# Substitutions in an antibody Fv designed against a Mycenaceae thioesterase domain-containing protein

Target sequence: MISRATAAMDAFHRSLPDAPFHDFKQIQGNLPAEEKRLNANILGFFLTGRGGPSKVTEPFGFAIGEKLKIVEMNVWERAGGGDVDSQLVVEVEITADMCNVFGAMNGACYAYLLDSLTISSMVMLGRIKGFDGTGLSQSMNIYWHHAALLGETIRVTTRSVFAGNRERLASCEIREKASGRLVSTGTHSFLHAGRATKL

Starting Fv: VH: QVQLVQSGAEVKKPGSSVKVSCKASGGTSNNLIISWVRQAPGQGLEYLGWIDLIDGETKYNEKFKGRVTITADKSTSTAYMELSSLRSEDTAVYYCARELKLYFGHFLSQYWGQGTMVTVSS VL: DVVMTQSPLSLPVTLGQPASISCRSSQSLVDSDGDILLYWFQQRPGQSPRRLIYKASNRSSGVPDRFSGSGSGTDFTLKISRVEAEDVGVYYCMQHLQDPPTFGQGTKLEIK

The starting Fv met the thioesterase domain-containing protein mainly through CDR-H3. This loop lay against the target's N-terminal residues I2, T6 and D10, the R127–G130 stretch at the end of a helix, P32 and E35, and the strand residues V75–E77 and V84. All structures and effects on binding were computed, not measured. Residues are numbered sequentially along each chain rather than by an antibody scheme, and the parent in each round was the best design up to that point.

## Round 1: heavy-chain L102->F

Heavy-chain L102, in CDR-H3, rested against target I128. Predicted affinity decreased with phenylalanine. The variant could not be placed reliably on the target, possibly because a rigid ring fitted this spot less well than leucine.

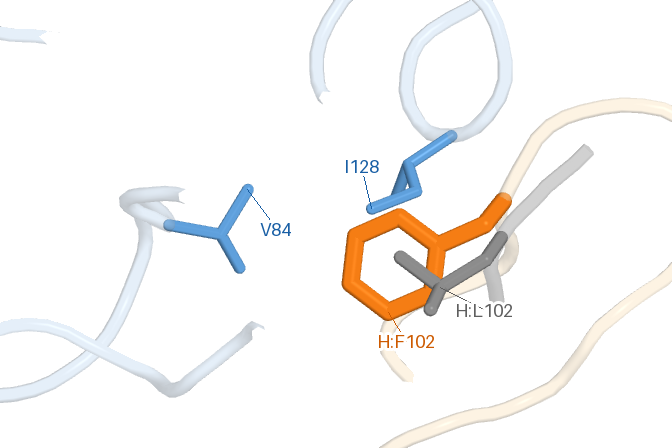
Heavy-chain L102->F beside target V84 and I128, with the old side chain in gray, the new one in orange and target residues in blue. Dashes in these pictures mark polar contacts in a single prediction; some don't hold up in repeat predictions, and the text doesn't count them.

## Round 2: heavy-chain F104->R

The ring of heavy-chain F104 contacted target I2, T6, D10 and R127. Arginine was disfavored by the calculation, and no dependable binding mode emerged. Although it could in principle pair with D10, it may have sacrificed nonpolar packing and brought a like charge close to R127.

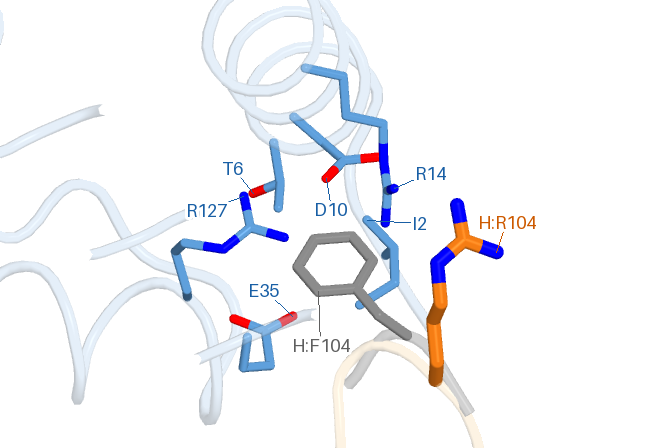
Heavy-chain F104->R with target I2, T6, D10 and R127.

## Round 3: heavy-chain F104->G + S109->G

These substitutions removed the same ring and the CDR-H3 serine side chain that grazed target E77. The variant ranked lower, with an uncertain placement. Lost packing or a more flexible loop could have been responsible, but the two glycines were not tested separately.

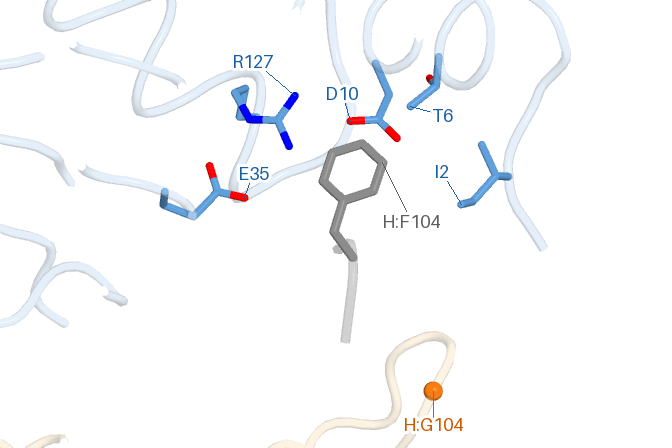
Heavy-chain F104->G, overlaid on the parent's pose, near target I2, T6, D10 and R127.

## Round 4: heavy-chain G26->N + L108->W

Heavy-chain G26, in CDR-H1, brushed target G80 and G81, while heavy-chain L108 lay across target V75, W76, E77 and V84. Predicted affinity decreased, and the model settled on no clear complex. Tryptophan may have been too bulky for this strand surface, although the asparagine could also have contributed.

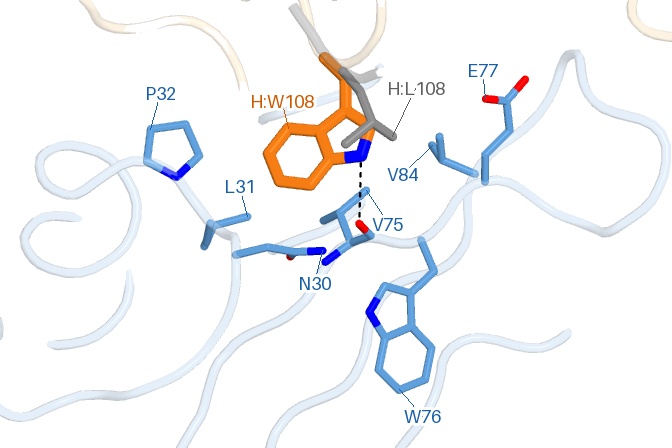
Heavy-chain L108->W with target V75, W76, E77 and V84.

## Round 5: heavy-chain R98->K + F104->Y

Heavy-chain R98 formed a salt bridge with target E77, and heavy-chain F104 sat between the target's N-terminal residues and R127. The calculation disfavored this conservative pair and gave no trustworthy contacts. Lysine's shorter reach or the cost of burying tyrosine's hydroxyl might explain the loss.

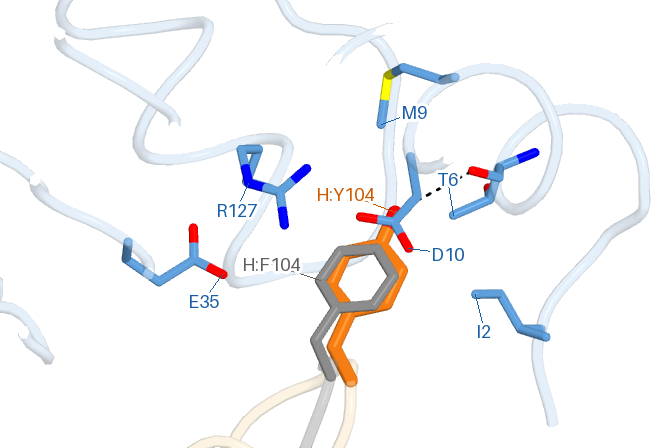
Heavy-chain F104->Y among target I2, T6, D10 and R127.

## Round 6: heavy-chain Y103->K + S109->I

Heavy-chain Y103 touched target I2, T6, K129 and G130, and its backbone hydrogen-bonded to that of I128. Heavy-chain S109 lay at the edge of target E77. The variant ranked lower and lacked a well-defined pose. Either a positive charge near target K129 or a branched nonpolar group near E77 could have been at fault.

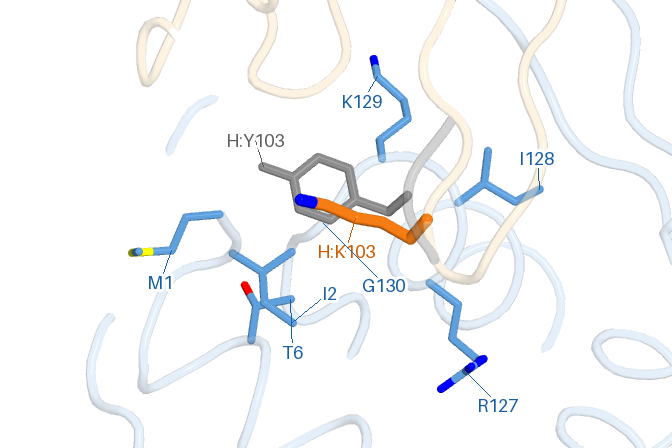
Heavy-chain Y103->K with target I2, T6 and I128–G130.

## Round 7: heavy-chain G26->I + Y103->L

The same tyrosine was replaced together with the CDR-H1 glycine bordering target G80 and G81. Predicted affinity increased, and the variant became the parent.

Heavy-chain L103 kept the backbone hydrogen bond and contacted target I2, I128, K129 and G130, while heavy-chain F104 lost contact with I2. Heavy-chain I26 made no persistent contact. The fit of leucine against nonpolar I128 was therefore the likelier cause, though it was not isolated.

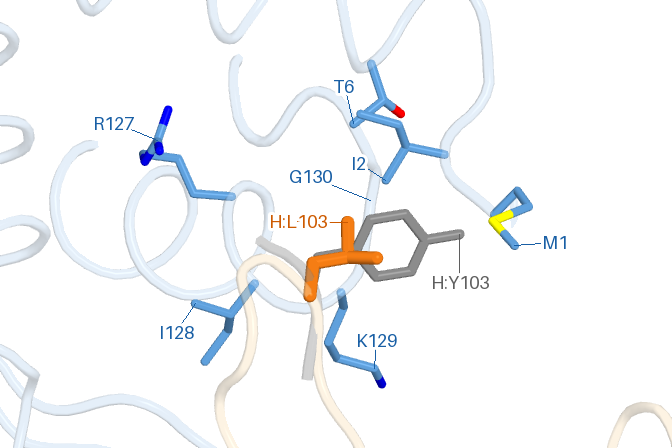
Heavy-chain Y103->L with target I2, T6 and I128–G130.

## Round 8: heavy-chain H106->F + light-chain S60->D

Heavy-chain H106 lay against target P32 and E35, whereas light-chain S60, in CDR-L2, had no regular partner. The pair was favored by the calculation and carried forward.

Heavy-chain F106 nestled among target L31, P32, V75 and I128, a hydrophobic cluster that probably suited a phenyl ring better than a polar imidazole. Light-chain Y54 gained a hydrogen bond to the backbone of target N30, and heavy-chain L108 lost contact with target V84. Light-chain D60 remained unengaged, but an indirect contribution could not be excluded.

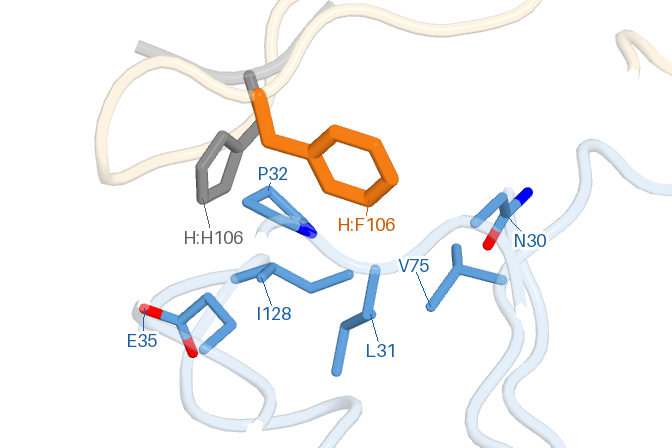
Heavy-chain H106->F with target L31, P32, E35, V75 and I128.

## Round 9: heavy-chain L103->K + light-chain D33->Y

In the parent, heavy-chain L103 touched target I128 and K129 and shared a backbone hydrogen bond with I128. Light-chain D33, in CDR-L1, had no stable contact. Predicted affinity was essentially unchanged, so the parent was retained.

Heavy-chain K103 preserved those interactions and also touched target G130, while light-chain Y33 reached target E34. The substitutions could each have been neutral, or their effects could have cancelled.

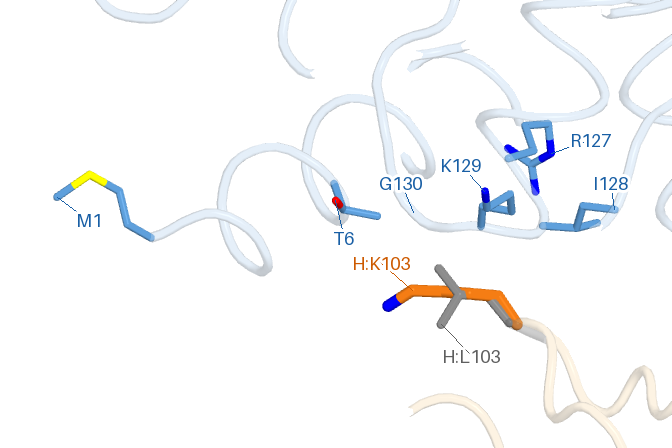
Heavy-chain L103->K beside target I128, K129 and G130.

## Round 10: heavy-chain S109->F + light-chain D35->F

By this stage heavy-chain S109 leaned on target E77 and hydrogen-bonded to it. Light-chain D35, in CDR-L1, made no consistent contact. The variant ranked far lower and could not be positioned with confidence. Replacing the serine hydroxyl with a large ring beside a carboxylate was a plausible cause, though the light-chain substitution may have shared the blame.

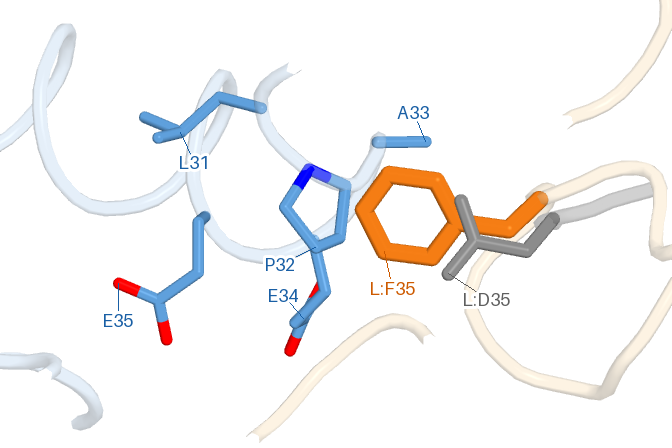
Light-chain D35->F, overlaid on the parent's pose, beside target L31–E35.

## Round 11: heavy-chain L102->W

Heavy-chain L102 now spanned target V84 and I128. Tryptophan caused a large decrease in predicted affinity and left the binding mode unresolved. Together with round 1, this suggested that the space between these aliphatic residues accommodated leucine better than a larger aromatic side chain.

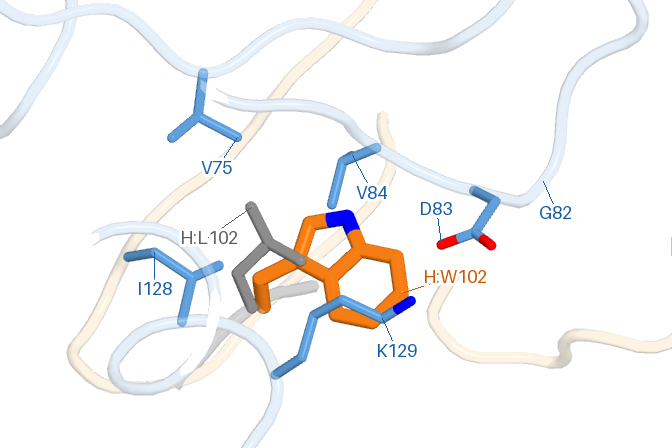
Heavy-chain L102->W with target V75, V84, I128 and K129.

## Round 12: light-chain D33->Y

Light-chain D33, which still lacked a steady partner, was this time substituted alone. The variant ranked higher and became the parent.

Light-chain Y33 lay against target E34, while light-chain Y54 lost its hydrogen bond to the backbone of target N30. Tyrosine probably helped by adding contact surface and removing a negative charge near the glutamate. The result also implied that heavy-chain L103->K had offset this gain in round 9.

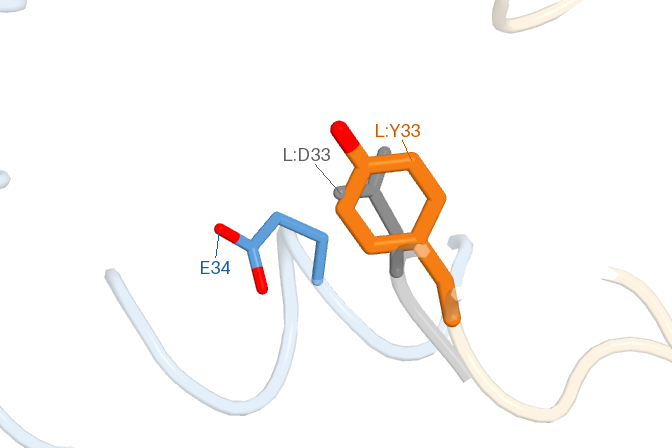
Light-chain D33->Y next to target E34.

## Round 13: light-chain L37->Y + N58->F

Neither light-chain L37 in CDR-L1 nor N58 in CDR-L2 consistently touched the target. Predicted affinity increased, and both substitutions were kept.

Light-chain F58 covered target G29 and N30, where the exposed backbone of a glycine may have offered a flat surface for the ring. Light-chain D35 gained contacts with target P32 and A33. Light-chain Y37 made no lasting contact itself but might have helped to position CDR-L1, so the credit could not be divided.

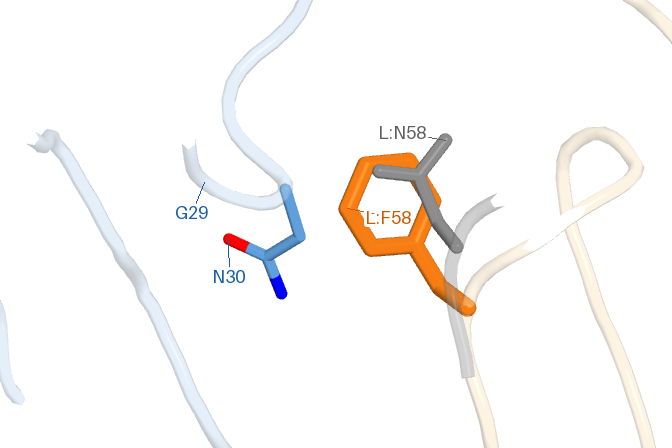
Light-chain N58->F with target G29 and N30.

## Round 14: heavy-chain L102->W + F104->M

Heavy-chain L102 contacted target V84 and I128, and heavy-chain F104 contacted target D10 and R127. The calculation disfavored the combination.

The pose shifted, placing heavy-chain W102 against target D83, V84 and K129, while heavy-chain M104 only skimmed target I2 and R4. Heavy-chain L103 moved to target V75 and V84, giving up I128, K129 and its backbone hydrogen bond. The bulky indole may have displaced the loop, perhaps more easily once the neighboring phenyl ring was gone.

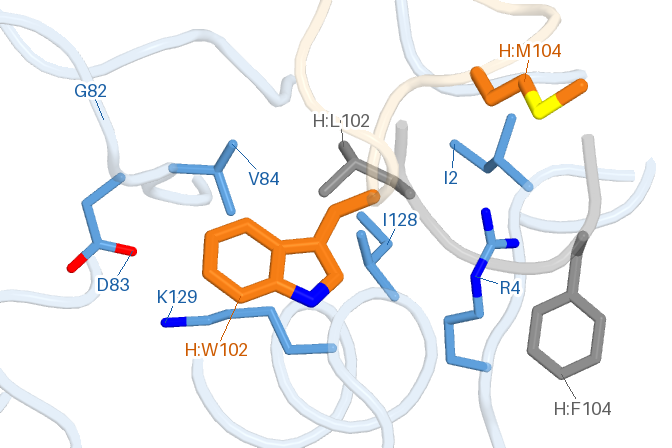
Heavy-chain L102->W + F104->M with target I2, R4, D83, V84, I128 and K129.

## Round 15: heavy-chain S109->Y + light-chain F58->Q

Heavy-chain S109 hydrogen-bonded to target E77, and light-chain F58 rested on target G29 and N30. Predicted affinity decreased sharply, and the parent stood.

Neither new residue held a contact, and the Fv shifted. Heavy-chain L100 left target E77, and heavy-chain L103 left target I2 and K129. New contacts from heavy-chain V2 to target G80 and G81, and from heavy-chain L102 to target K129, apparently did not compensate. Each substitution had removed an interaction, so both may have mattered.

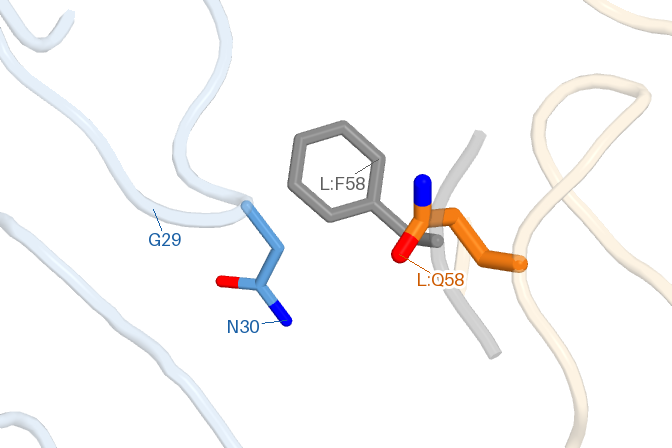
Light-chain F58->Q with target G29 and N30.

## Heavy-chain G26->I + Y103->L + H106->F with light-chain D33->Y + L37->Y + N58->F + S60->D

The design from round 13 was the best overall. It ranked far higher than the starting Fv, and its interface was predicted with confidence.

Final Fv: VH: QVQLVQSGAEVKKPGSSVKVSCKASIGTSNNLIISWVRQAPGQGLEYLGWIDLIDGETKYNEKFKGRVTITADKSTSTAYMELSSLRSEDTAVYYCARELKLLFGFFLSQYWGQGTMVTVSS VL: DVVMTQSPLSLPVTLGQPASISCRSSQSLVDSYGDIYLYWFQQRPGQSPRRLIYKASFRDSGVPDRFSGSGSGTDFTLKISRVEAEDVGVYYCMQHLQDPPTFGQGTKLEIK

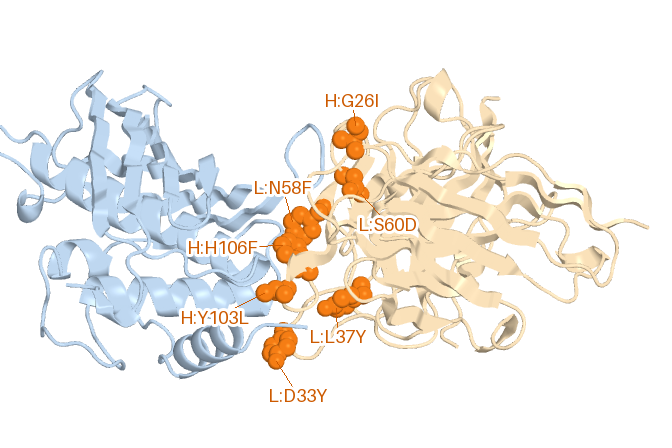
The whole final complex, with the target in pale blue, the Fv in pale orange and side chains that differ from the start as orange spheres.

The predictions favored a largely hydrophobic CDR-H3. Heavy-chain L102, L103 and L108 together covered target V75, W76, V84 and I128, with L103 also bonded to the I128 backbone. Phenylalanine was preferred at heavy-chain 104, against target D10 and R127, and appeared to suit heavy-chain 106, in the cluster around target L31, P32, V75 and I128. Target E77 was best served by polar partners, a salt bridge from heavy-chain R98 and a hydrogen bond from heavy-chain S109.

Along target G29–E34, the calculation favored designs with aromatic residues at light-chain 33 and 58. These were accompanied by hydrogen bonds from light-chain D35 to the backbone of target A33 and from light-chain Y54 to target N30.

The predictions argued against aromatic bulk at heavy-chain 102, lysine at 103 and the replacements tried at 104. Every variant that altered heavy-chain R98, L108 or S109 also ranked lower, although each carried a second substitution, so the case for preserving these residues was less direct.